Researcher: A tryptophan, with a tyrosine beside it, marks the site on our target, a bacteriocin immunity protein from Pseudomonadota.

The target sequence is MTRDELVALVARICNGEDTEDHALLRQAQDATPNGEISDLIYWSKRPMTPEEIVDEALKRGEEWRRIQL

The starting nanobody is QVQLQESGGGLVQAGGSLRLSCAASERDSIFLGMGWFRQGPGKEREFAAAISESGRSTYYADSVKGRFTISRDNDKNTVYLQMNSLKPDDTAVYYCAAGKNPSRPRELREEEVDYWGQGTQVTVSS

Structure prediction before any mutation:
């Protein structure tokens, strides 16, 4: 999944298009391992654009892989 | 048919600690938030603490911030509330709560709760 496709997916989630069992969110989580994307969408202390959400999730996933705890 | 079961309530002296647990009867990945509400004698039920699906985002009512810590284990079936520095004003029935679709990202509002536990009594004596 490209970054642009992932941004579009997150935008759909933010627009309330997800299912009751969170099918779109699970796709976004699968695309951003260890990125904490559900927290970024639903628990962020400030509003974030879909682009900011995706870029932060990718950054967190990359940082996790470098640390390897 | 999700059931939430609280445990760990009881009687404790002021300044003491208790740890509440809430176990969900099934593994259920549809909850985006779980948390605790409490209802003191003669008061309305109020929010106390909430935790995200990942366990990494937490939110606390001002009245408990710094004294209570919410956590969950890796399997996401059990949520804990560590209550330290307890005061008589913390006396309440504590309810576990779970919500599928939070409308406010940083909190679990009472109207967003889909499942409630039966409640566990916490009594703090002076």
């Amino acid at each position: 999944m490209t970054r642009d496709e992932l941004v579009a997916l997150v935008a759909r989630i933010c627009n309330g298009e997800d299912t009751e069992d969170h099918a779109l969110l699970r796709q976004a989580q699968d695309a951003t391992p260890n990125g904490e994307i559900s927290d970024l969408i639903y628990w962020s202390k400030r509003p974030m654009t879909p682009e900011e959400i995706v870029d932060e999730a990718l950054k967190r996933g990359e940082e996790w892989r470098r640390i390897q705890l | 048919q999700v059931q939430l079961q609280e445990s760990g309530g009881g009687l404790v002296q002021a300044g003491g600690s208790l740890r509440l647990s809430c176990a969900a009867s099934e593994r259920d990945s549809i909850f985006l938030g779980m948390g605790w509400f409490r209802q003191g004698p003669g008061k309305e039920r109020e929010f106390a603490a909430a935790i995200s699906e990942s366990g990494r985002s937490t939110y606390y009512a001002d009245s408990v911030k710094g004294r209570f810590t919410i956590s969950r284990d890796n399997d996401k079936n059990t949520v804990y509330l560590q209550m330290n520095s307890l005061k008589p004003d913390d006396t309440a029935v504590y309810y576990c709560a779970a919500g599928k679709n939070p409308s406010r990202p940083r909190e679990l509002r009472e109207e967003e709760v889909d499942y409630w536990g039966q409640g566990t009594q916490v009594t703090v004596s002076s």

Numbering runs sequentially along each chain, not by an antibody scheme. How should I take your answers?

Modeller: Structures and binding effects alike are computed, not measured, and may be mistaken. Each variant is built on and compared with the incumbent, the best design so far. Swaps are always in the nanobody, and the residues they touch are the target's.

Researcher: Give me a call on Ser29 to Tyr, Ile30 to Gly and Leu32 to Arg, in CDR1. Ser29 grazes Arg26, Ile30 contacts Asp21 and His22, and Leu32 lies against His22, Leu25 and Tyr42. Keep, cut or indifferent?

Modeller: Cut; predicted binding worsens, and no reliable pose emerges. Arginine may suit that largely nonpolar patch poorly, but any of the swaps could be responsible.

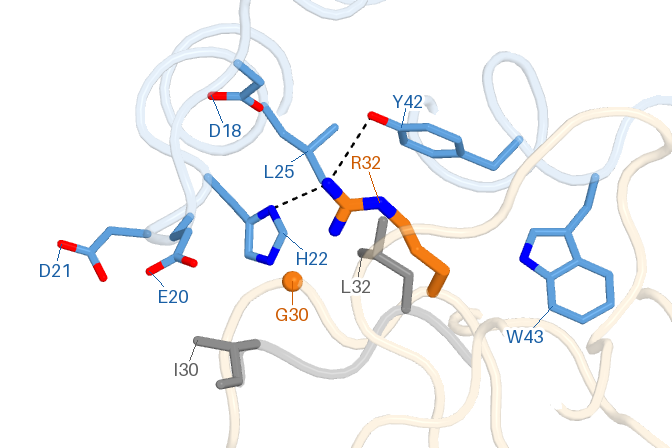
Leu32 to Arg and Ile30 to Gly near Asp21, His22 and Tyr42, with old side chains gray, new ones orange and target residues blue. Here and below, any dashes link polar atoms that lie close in one sampled model; only those that persist from model to model count as bonds in the text.

Researcher: Take Leu32 to His, Glu53 to Trp and Ser57 to Arg. In CDR2, Glu53 forms a salt bridge with Arg26, while Ser57 hydrogen-bonds to Asp39 and touches Trp43. Is the effect positive, negative or null?

Modeller: Negative, by prediction, with the placement uncertain. Losing an acid and adding a base may be unwelcome near Arg26, or histidine may be too polar for Leu32's spot.

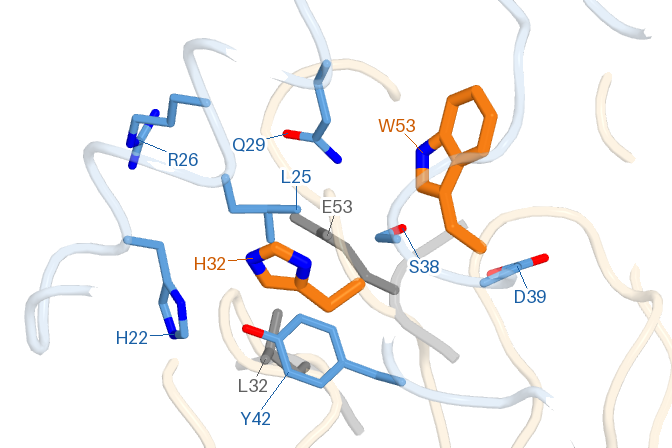
Leu32 to His and Glu53 to Trp, with the target's Leu25, Arg26 and Tyr42.

Researcher: Up, down or flat after Leu32 to Ile and Ser54 to Tyr? Leu32 also has a backbone hydrogen bond to Trp43, and Ser54 bonds to Asp39.

Modeller: Far up in the prediction, so this becomes the incumbent. Ile32 keeps His22, Tyr42 and the backbone bond, while Ile30 takes over Leu25. Tyr54 packs against Glu36 and Asp39 and hydrogen-bonds to Gln29. That extra reach plausibly outweighs the loss of Glu53's salt bridge, though the swaps share the credit.

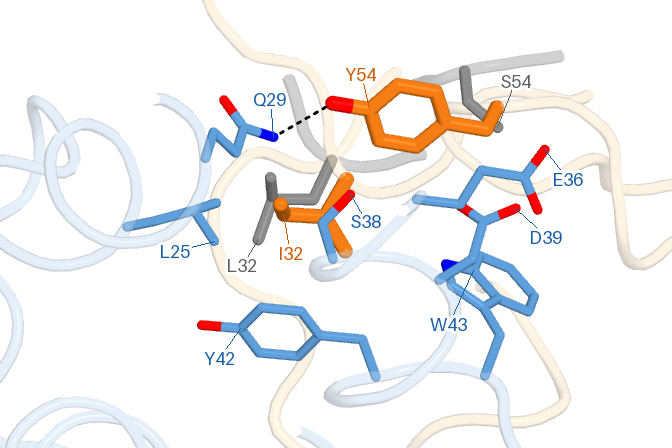
Leu32 to Ile and Ser54 to Tyr, with the target's Gln29, Glu36, Asp39 and Tyr42.

Researcher: Consider Ile30 to Gln and Tyr54 to Thr. Ile30 now rests on His22, Leu25 and Arg26, and Tyr54 spans Gln29 to Asp39. Does that raise, lower or preserve binding?

Modeller: Lowers it, as modelled. Gln30 shifts toward Asp21, and Thr54 holds only Asp39. Glu53's salt bridge returns, but apparently cannot replace the lost packing.

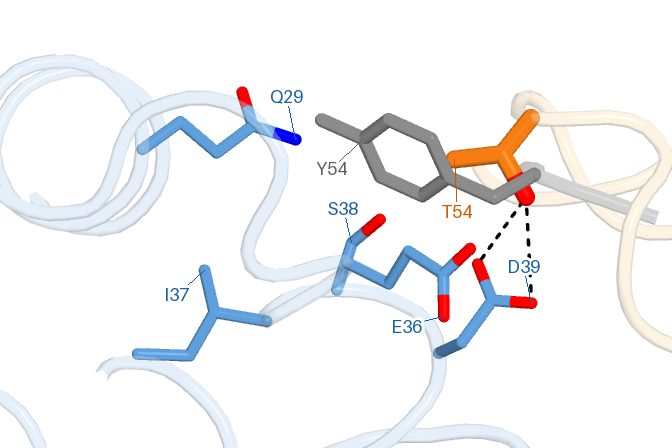
Tyr54 to Thr, with the target's Gln29, Glu36 and Asp39.

Researcher: Keep or cut Ile32 to Phe with Arg56 to Pro? Ile32 sits against His22 and Tyr42; Arg56 pairs with Glu36 and backbone-bonds to Asp39.

Modeller: Cut; predicted binding falls sharply, without a dependable pose. Proline has neither the charge nor a backbone NH, and phenylalanine may crowd position 32.

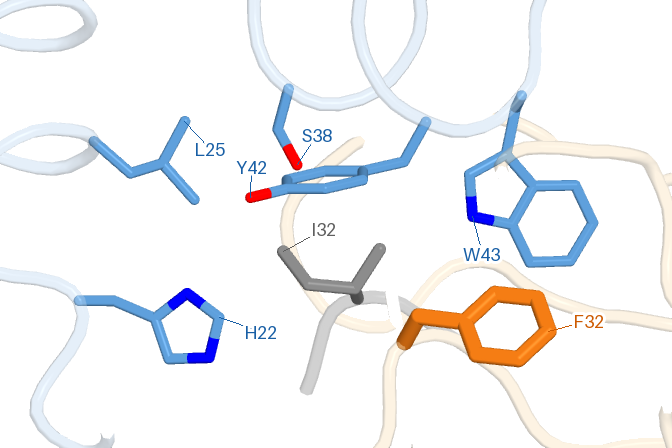
Ile32 to Phe, with the target's His22, Leu25 and Tyr42.

Researcher: What is the effect of Arg106 to His alone? This CDR3 arginine only brushes Tyr42, Trp43 and Ser44.

Modeller: Positive, the prediction says, and it carries forward. His106 packs against Tyr42 and Trp43 and makes a main-chain hydrogen bond with Tyr42, which the nanobody's Arg104 now also leans on. A compact ring probably settles against these aromatics better than a long, flexible cation.

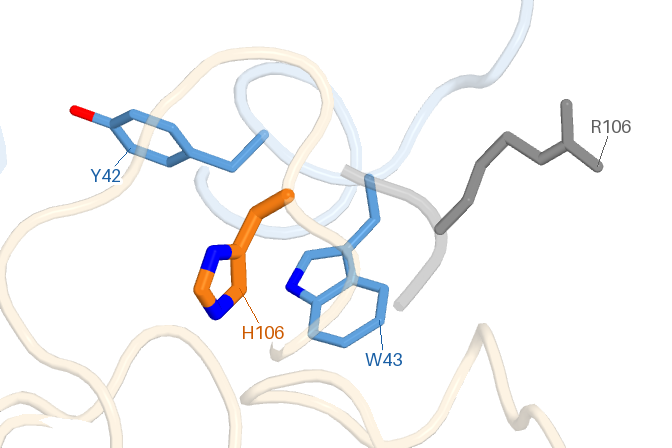
Arg106 to His beside Tyr42 and Trp43, with the old binder laid onto the new pose.

Researcher: Which way does binding go after Ile30 to Phe and Asn101 to Gly? Ile30 still covers His22, Leu25 and Arg26; Asn101 skims Glu20.

Modeller: Down, as computed. Phe30 packs only against Arg26, Gly101 has no lasting contact, and Tyr54 loses its bond to Gln29. Glycine may loosen CDR3, but I cannot separate the swaps.

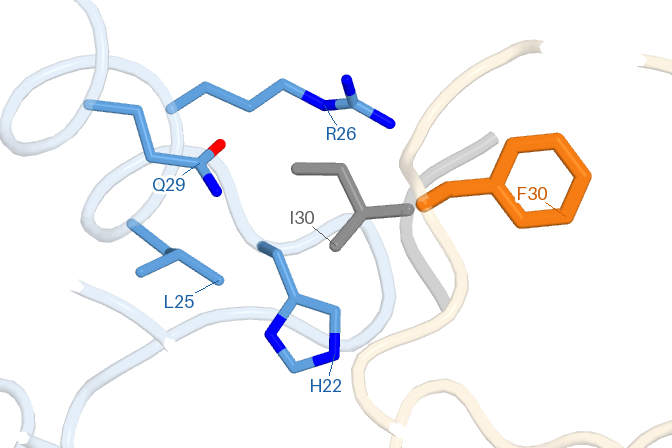
Ile30 to Phe, with the target's His22, Leu25 and Arg26.

Researcher: Consider Ile32 to Phe with Gly33 to Asp. Ile32 touches His22 and Tyr42, and Gly33 lies just within reach of Trp43.

Modeller: That lowers predicted binding greatly, leaving no trustworthy pose. Both swaps add bulk near the aromatic pair, where I suspect room is short.

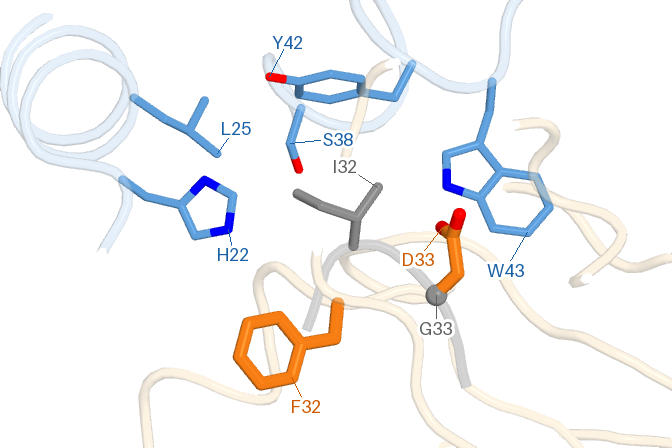
Ile32 to Phe and Gly33 to Asp near Tyr42 and Trp43, laid onto the earlier design's pose.

Researcher: Your call on Ser52 to Ile, Arg56 to Lys and Pro105 to Gln? Ser52 bonds to Asp39 and touches Trp43, Arg56 pairs with Glu36, and Pro105 grazes Tyr42 and Ser44.

Modeller: Cut; expected binding is far worse, and the pose is unresolved. Lysine keeps the charge, but isoleucine cannot replace serine's hydroxyl, and losing proline may relax CDR3. The culprit is uncertain.

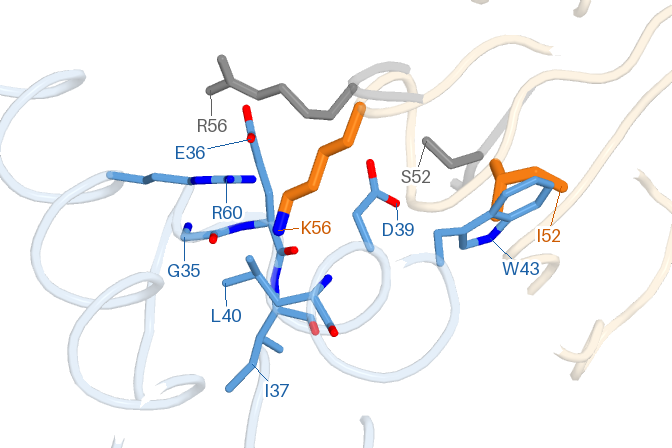
Arg56 to Lys and Ser52 to Ile near Glu36, Asp39 and Trp43, laid onto the earlier design's pose.

Researcher: Ser57 to Tyr and Asn101 to Gln: positive, negative or null? Ser57 now just packs against Trp43, and Asn101 skims Glu20.

Modeller: Positive in the model, giving a new incumbent. Tyr57 spreads across Asp39, Trp43 and Ser44, while Gln101 still hardly meets Glu20. The ring's wider coverage is the likelier cause, though neither swap appears alone.

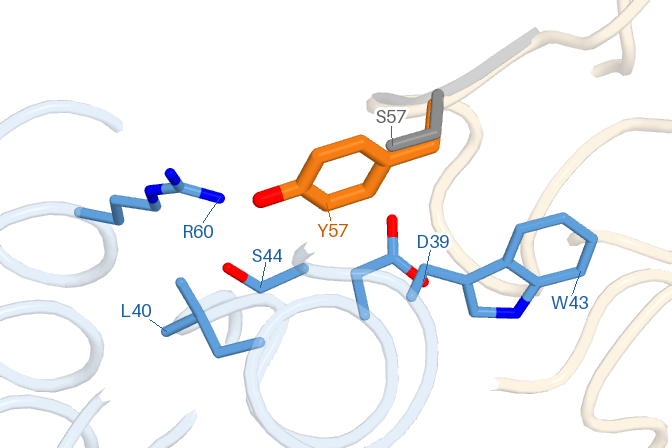
Ser57 to Tyr, with the target's Asp39, Trp43 and Ser44.

Researcher: Up, down or flat after Ile30 to Phe, Gly99 to Pro and Lys100 to Asn? Ile30 retains its patch around Leu25, Gly99 has no stable partner, and Lys100 backbone-bonds to His22.

Modeller: Up, by prediction, and all three carry forward. Pro99 packs against Trp43. Asn100 keeps the backbone bond and adds side-chain bonds to His22 and Glu20's backbone. The nanobody's Tyr57 reaches Arg60, and its Tyr59 engages Trp43. Phe30 makes only glancing contact, so the gain probably comes from CDR3.

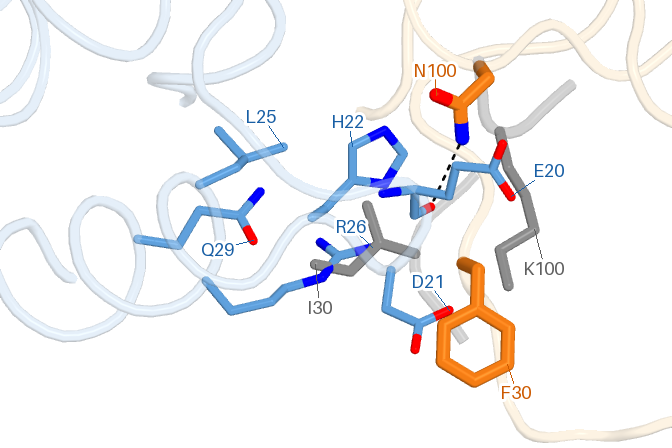
Ile30 to Phe and Lys100 to Asn, with the target's Glu20, His22 and Arg26.

Researcher: What do Ile32 to Ala and Ser52 to Ile do? Ile32 holds His22 and Tyr42; Ser52 bonds to Asp39 and nestles against it and Trp43.

Modeller: They lower computed binding steeply, and no convincing pose remains. Alanine would leave a gap, while isoleucine would put nonpolar bulk against a carboxylate. Either might be enough.

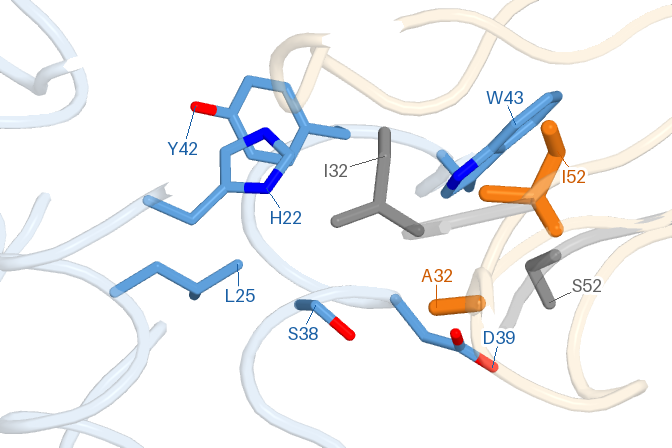
Ile32 to Ala and Ser52 to Ile near Asp39, Tyr42 and Trp43, laid onto the earlier design's pose.

Researcher: Keep, cut or indifferent on Phe30 to Tyr and Phe31 to Leu? Phe30 brushes His22 and Arg26, and Phe31 has no regular target contact.

Modeller: Indifferent; predicted binding is about flat, so the incumbent stays. Tyr30 packs against Arg26 and hydrogen-bonds to it, while Leu31 stays clear of the target. A bond at the exposed rim may gain little over bonding to water.

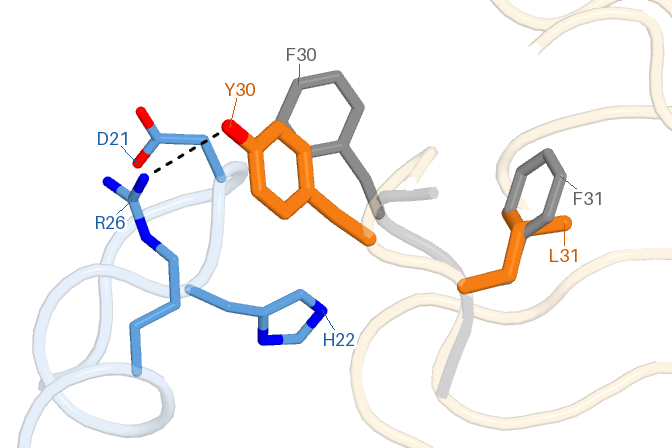
Phe30 to Tyr and Phe31 to Leu, with the target's Asp21, His22 and Arg26.

Researcher: What is the effect of Gly55 to Tyr and Pro105 to Val? Gly55 grazes Asp39, and Pro105 grazes Trp43 and Ser44.

Modeller: Strongly negative, as predicted. Tyr55 gains nothing and Val105 loses touch. Glu53 and Tyr54 release Gln29, and Tyr57 releases Arg60. The glycine and proline may matter more for loop shape than for contact.

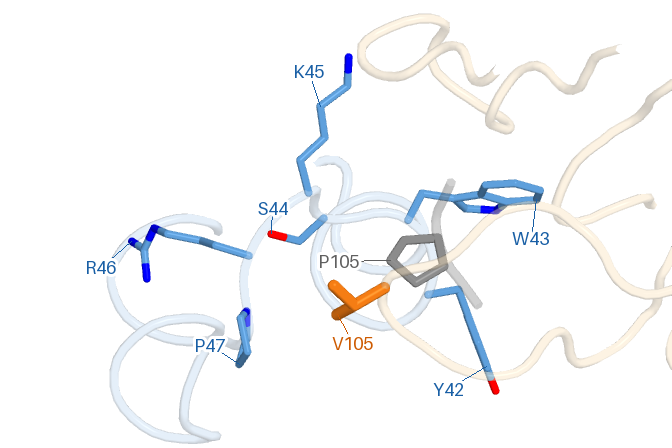
Pro105 to Val, with the target's Tyr42, Trp43 and Ser44.

Researcher: Where does binding go after Ile51 to Tyr and Glu53 to Gln? Ile51 scarcely meets Trp43, while Glu53 bonds to Gln29, Ser38 and, through its backbone, Asp39.

Modeller: Far down in the model, with no settled pose. Glutamine may be a weaker acceptor here, or tyrosine may disturb the base of CDR2.

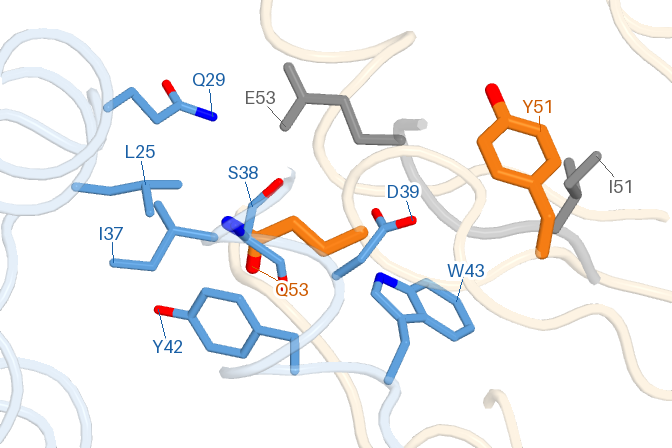
Glu53 to Gln and Ile51 to Tyr near Gln29, Ser38 and Trp43, laid onto the earlier design's pose.

Researcher: Consider Pro105 to Phe and Leu108 to Glu. Pro105 lightly touches Trp43 and Ser44, and Leu108 packs against Trp43.

Modeller: That lowers expected binding a great deal. Phe105 reaches Trp43, but Glu108 makes no lasting contact, and the nanobody's Gln101 and Pro102 slip off Tyr42 and Trp43. A carboxylate is probably poor cover for the indole, and the loop may also miss its proline.

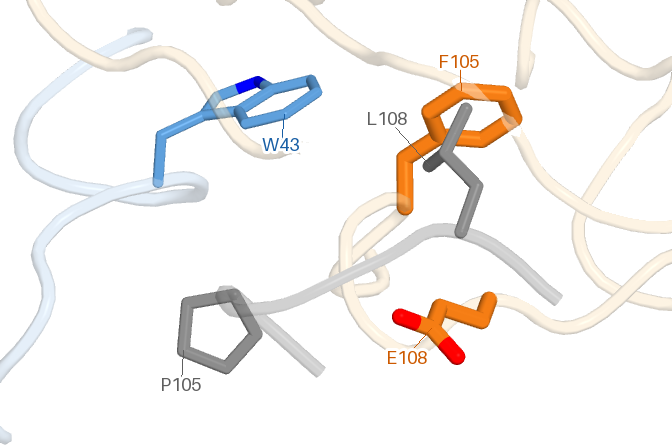
Pro105 to Phe and Leu108 to Glu beside Trp43, with the old binder laid onto the new pose.

Researcher: Give me a call on Gly33 to Lys alone. The glycine only just touches Trp43.

Modeller: Cut; modelled binding worsens greatly. Lys33 does pack against Trp43, but Ser52, Arg56 and Tyr57 lose packing on Asp39, Arg60 and Ser44, respectively. A side chain here seems to displace CDR2, which would also fit the Asp33 variant.

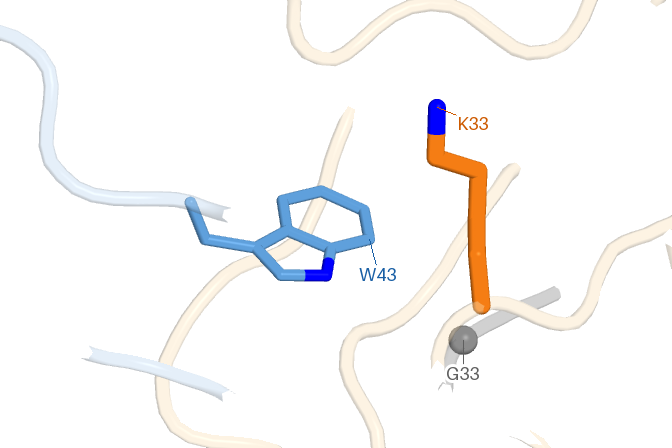
Gly33 to Lys, with the target's Trp43.

Researcher: Are Ser52 to Tyr and Asn100 to Lys positive, negative or null? Ser52 sits between Asp39 and Trp43, and Asn100 bonds to Glu20 and His22.

Modeller: Strongly negative by prediction, without a credible pose. Lysine gives up the amide's bonds, but earlier incumbents accommodate it, so I suspect crowding by Tyr52 more.

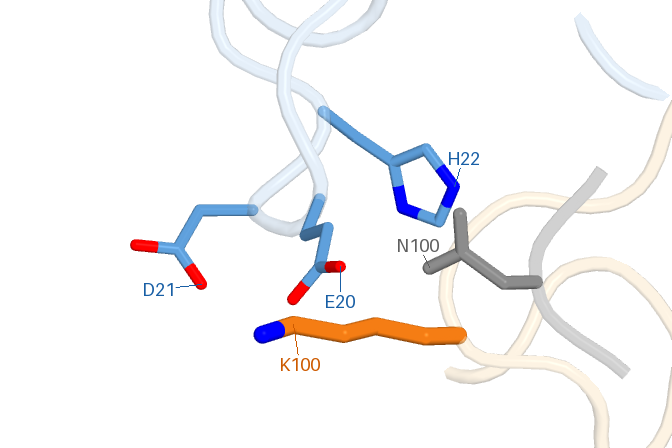
Asn100 to Lys near Glu20, Asp21 and His22, laid onto the earlier design's pose.

Researcher: Which design comes out best overall?

Modeller: The one carrying Phe30, Ile32, Tyr54, Tyr57, Pro99, Asn100, Gln101 and His106. It is predicted to bind far better than the start, with a confidently modelled interface.

Its sequence is QVQLQESGGGLVQAGGSLRLSCAASERDSFFIGMGWFRQGPGKEREFAAAISEYGRYTYYADSVKGRFTISRDNDKNTVYLQMNSLKPDDTAVYYCAAPNQPSRPHELREEEVDYWGQGTQVTVSS

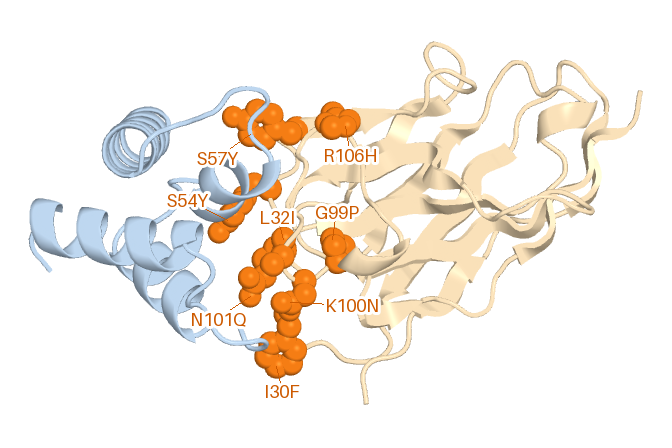
The whole final complex, with the target pale blue, the binder pale orange and side chains that differ from the start as orange spheres.

Researcher: So what does this target want from a binder?

Modeller: The predictions favor surrounding its Trp43 and Tyr42 with rings and nonpolar side chains: the nanobody's Tyr57, Tyr59, Pro99, Pro102 and Leu108, plus a medium aliphatic residue at 32. Histidine beats arginine at 106, though it is not a main contact in the final model.

Around the target's Gln29, Glu36 and Asp39, they favor a small hydroxyl at 52, an acid at 53, tyrosine at 54 and arginine at 56. Asn100 supplies a short amide for the target's Glu20 and His22.

They disfavor a side chain at 33, where lysine alone is costly. Less certainly, since these swaps come bundled with others, avoid bulk at 52, anything aromatic, charged or tiny at 32, charge at 108, and replacing Gly55 or Pro105. A new contact seems to help only when the loops keep their existing hold.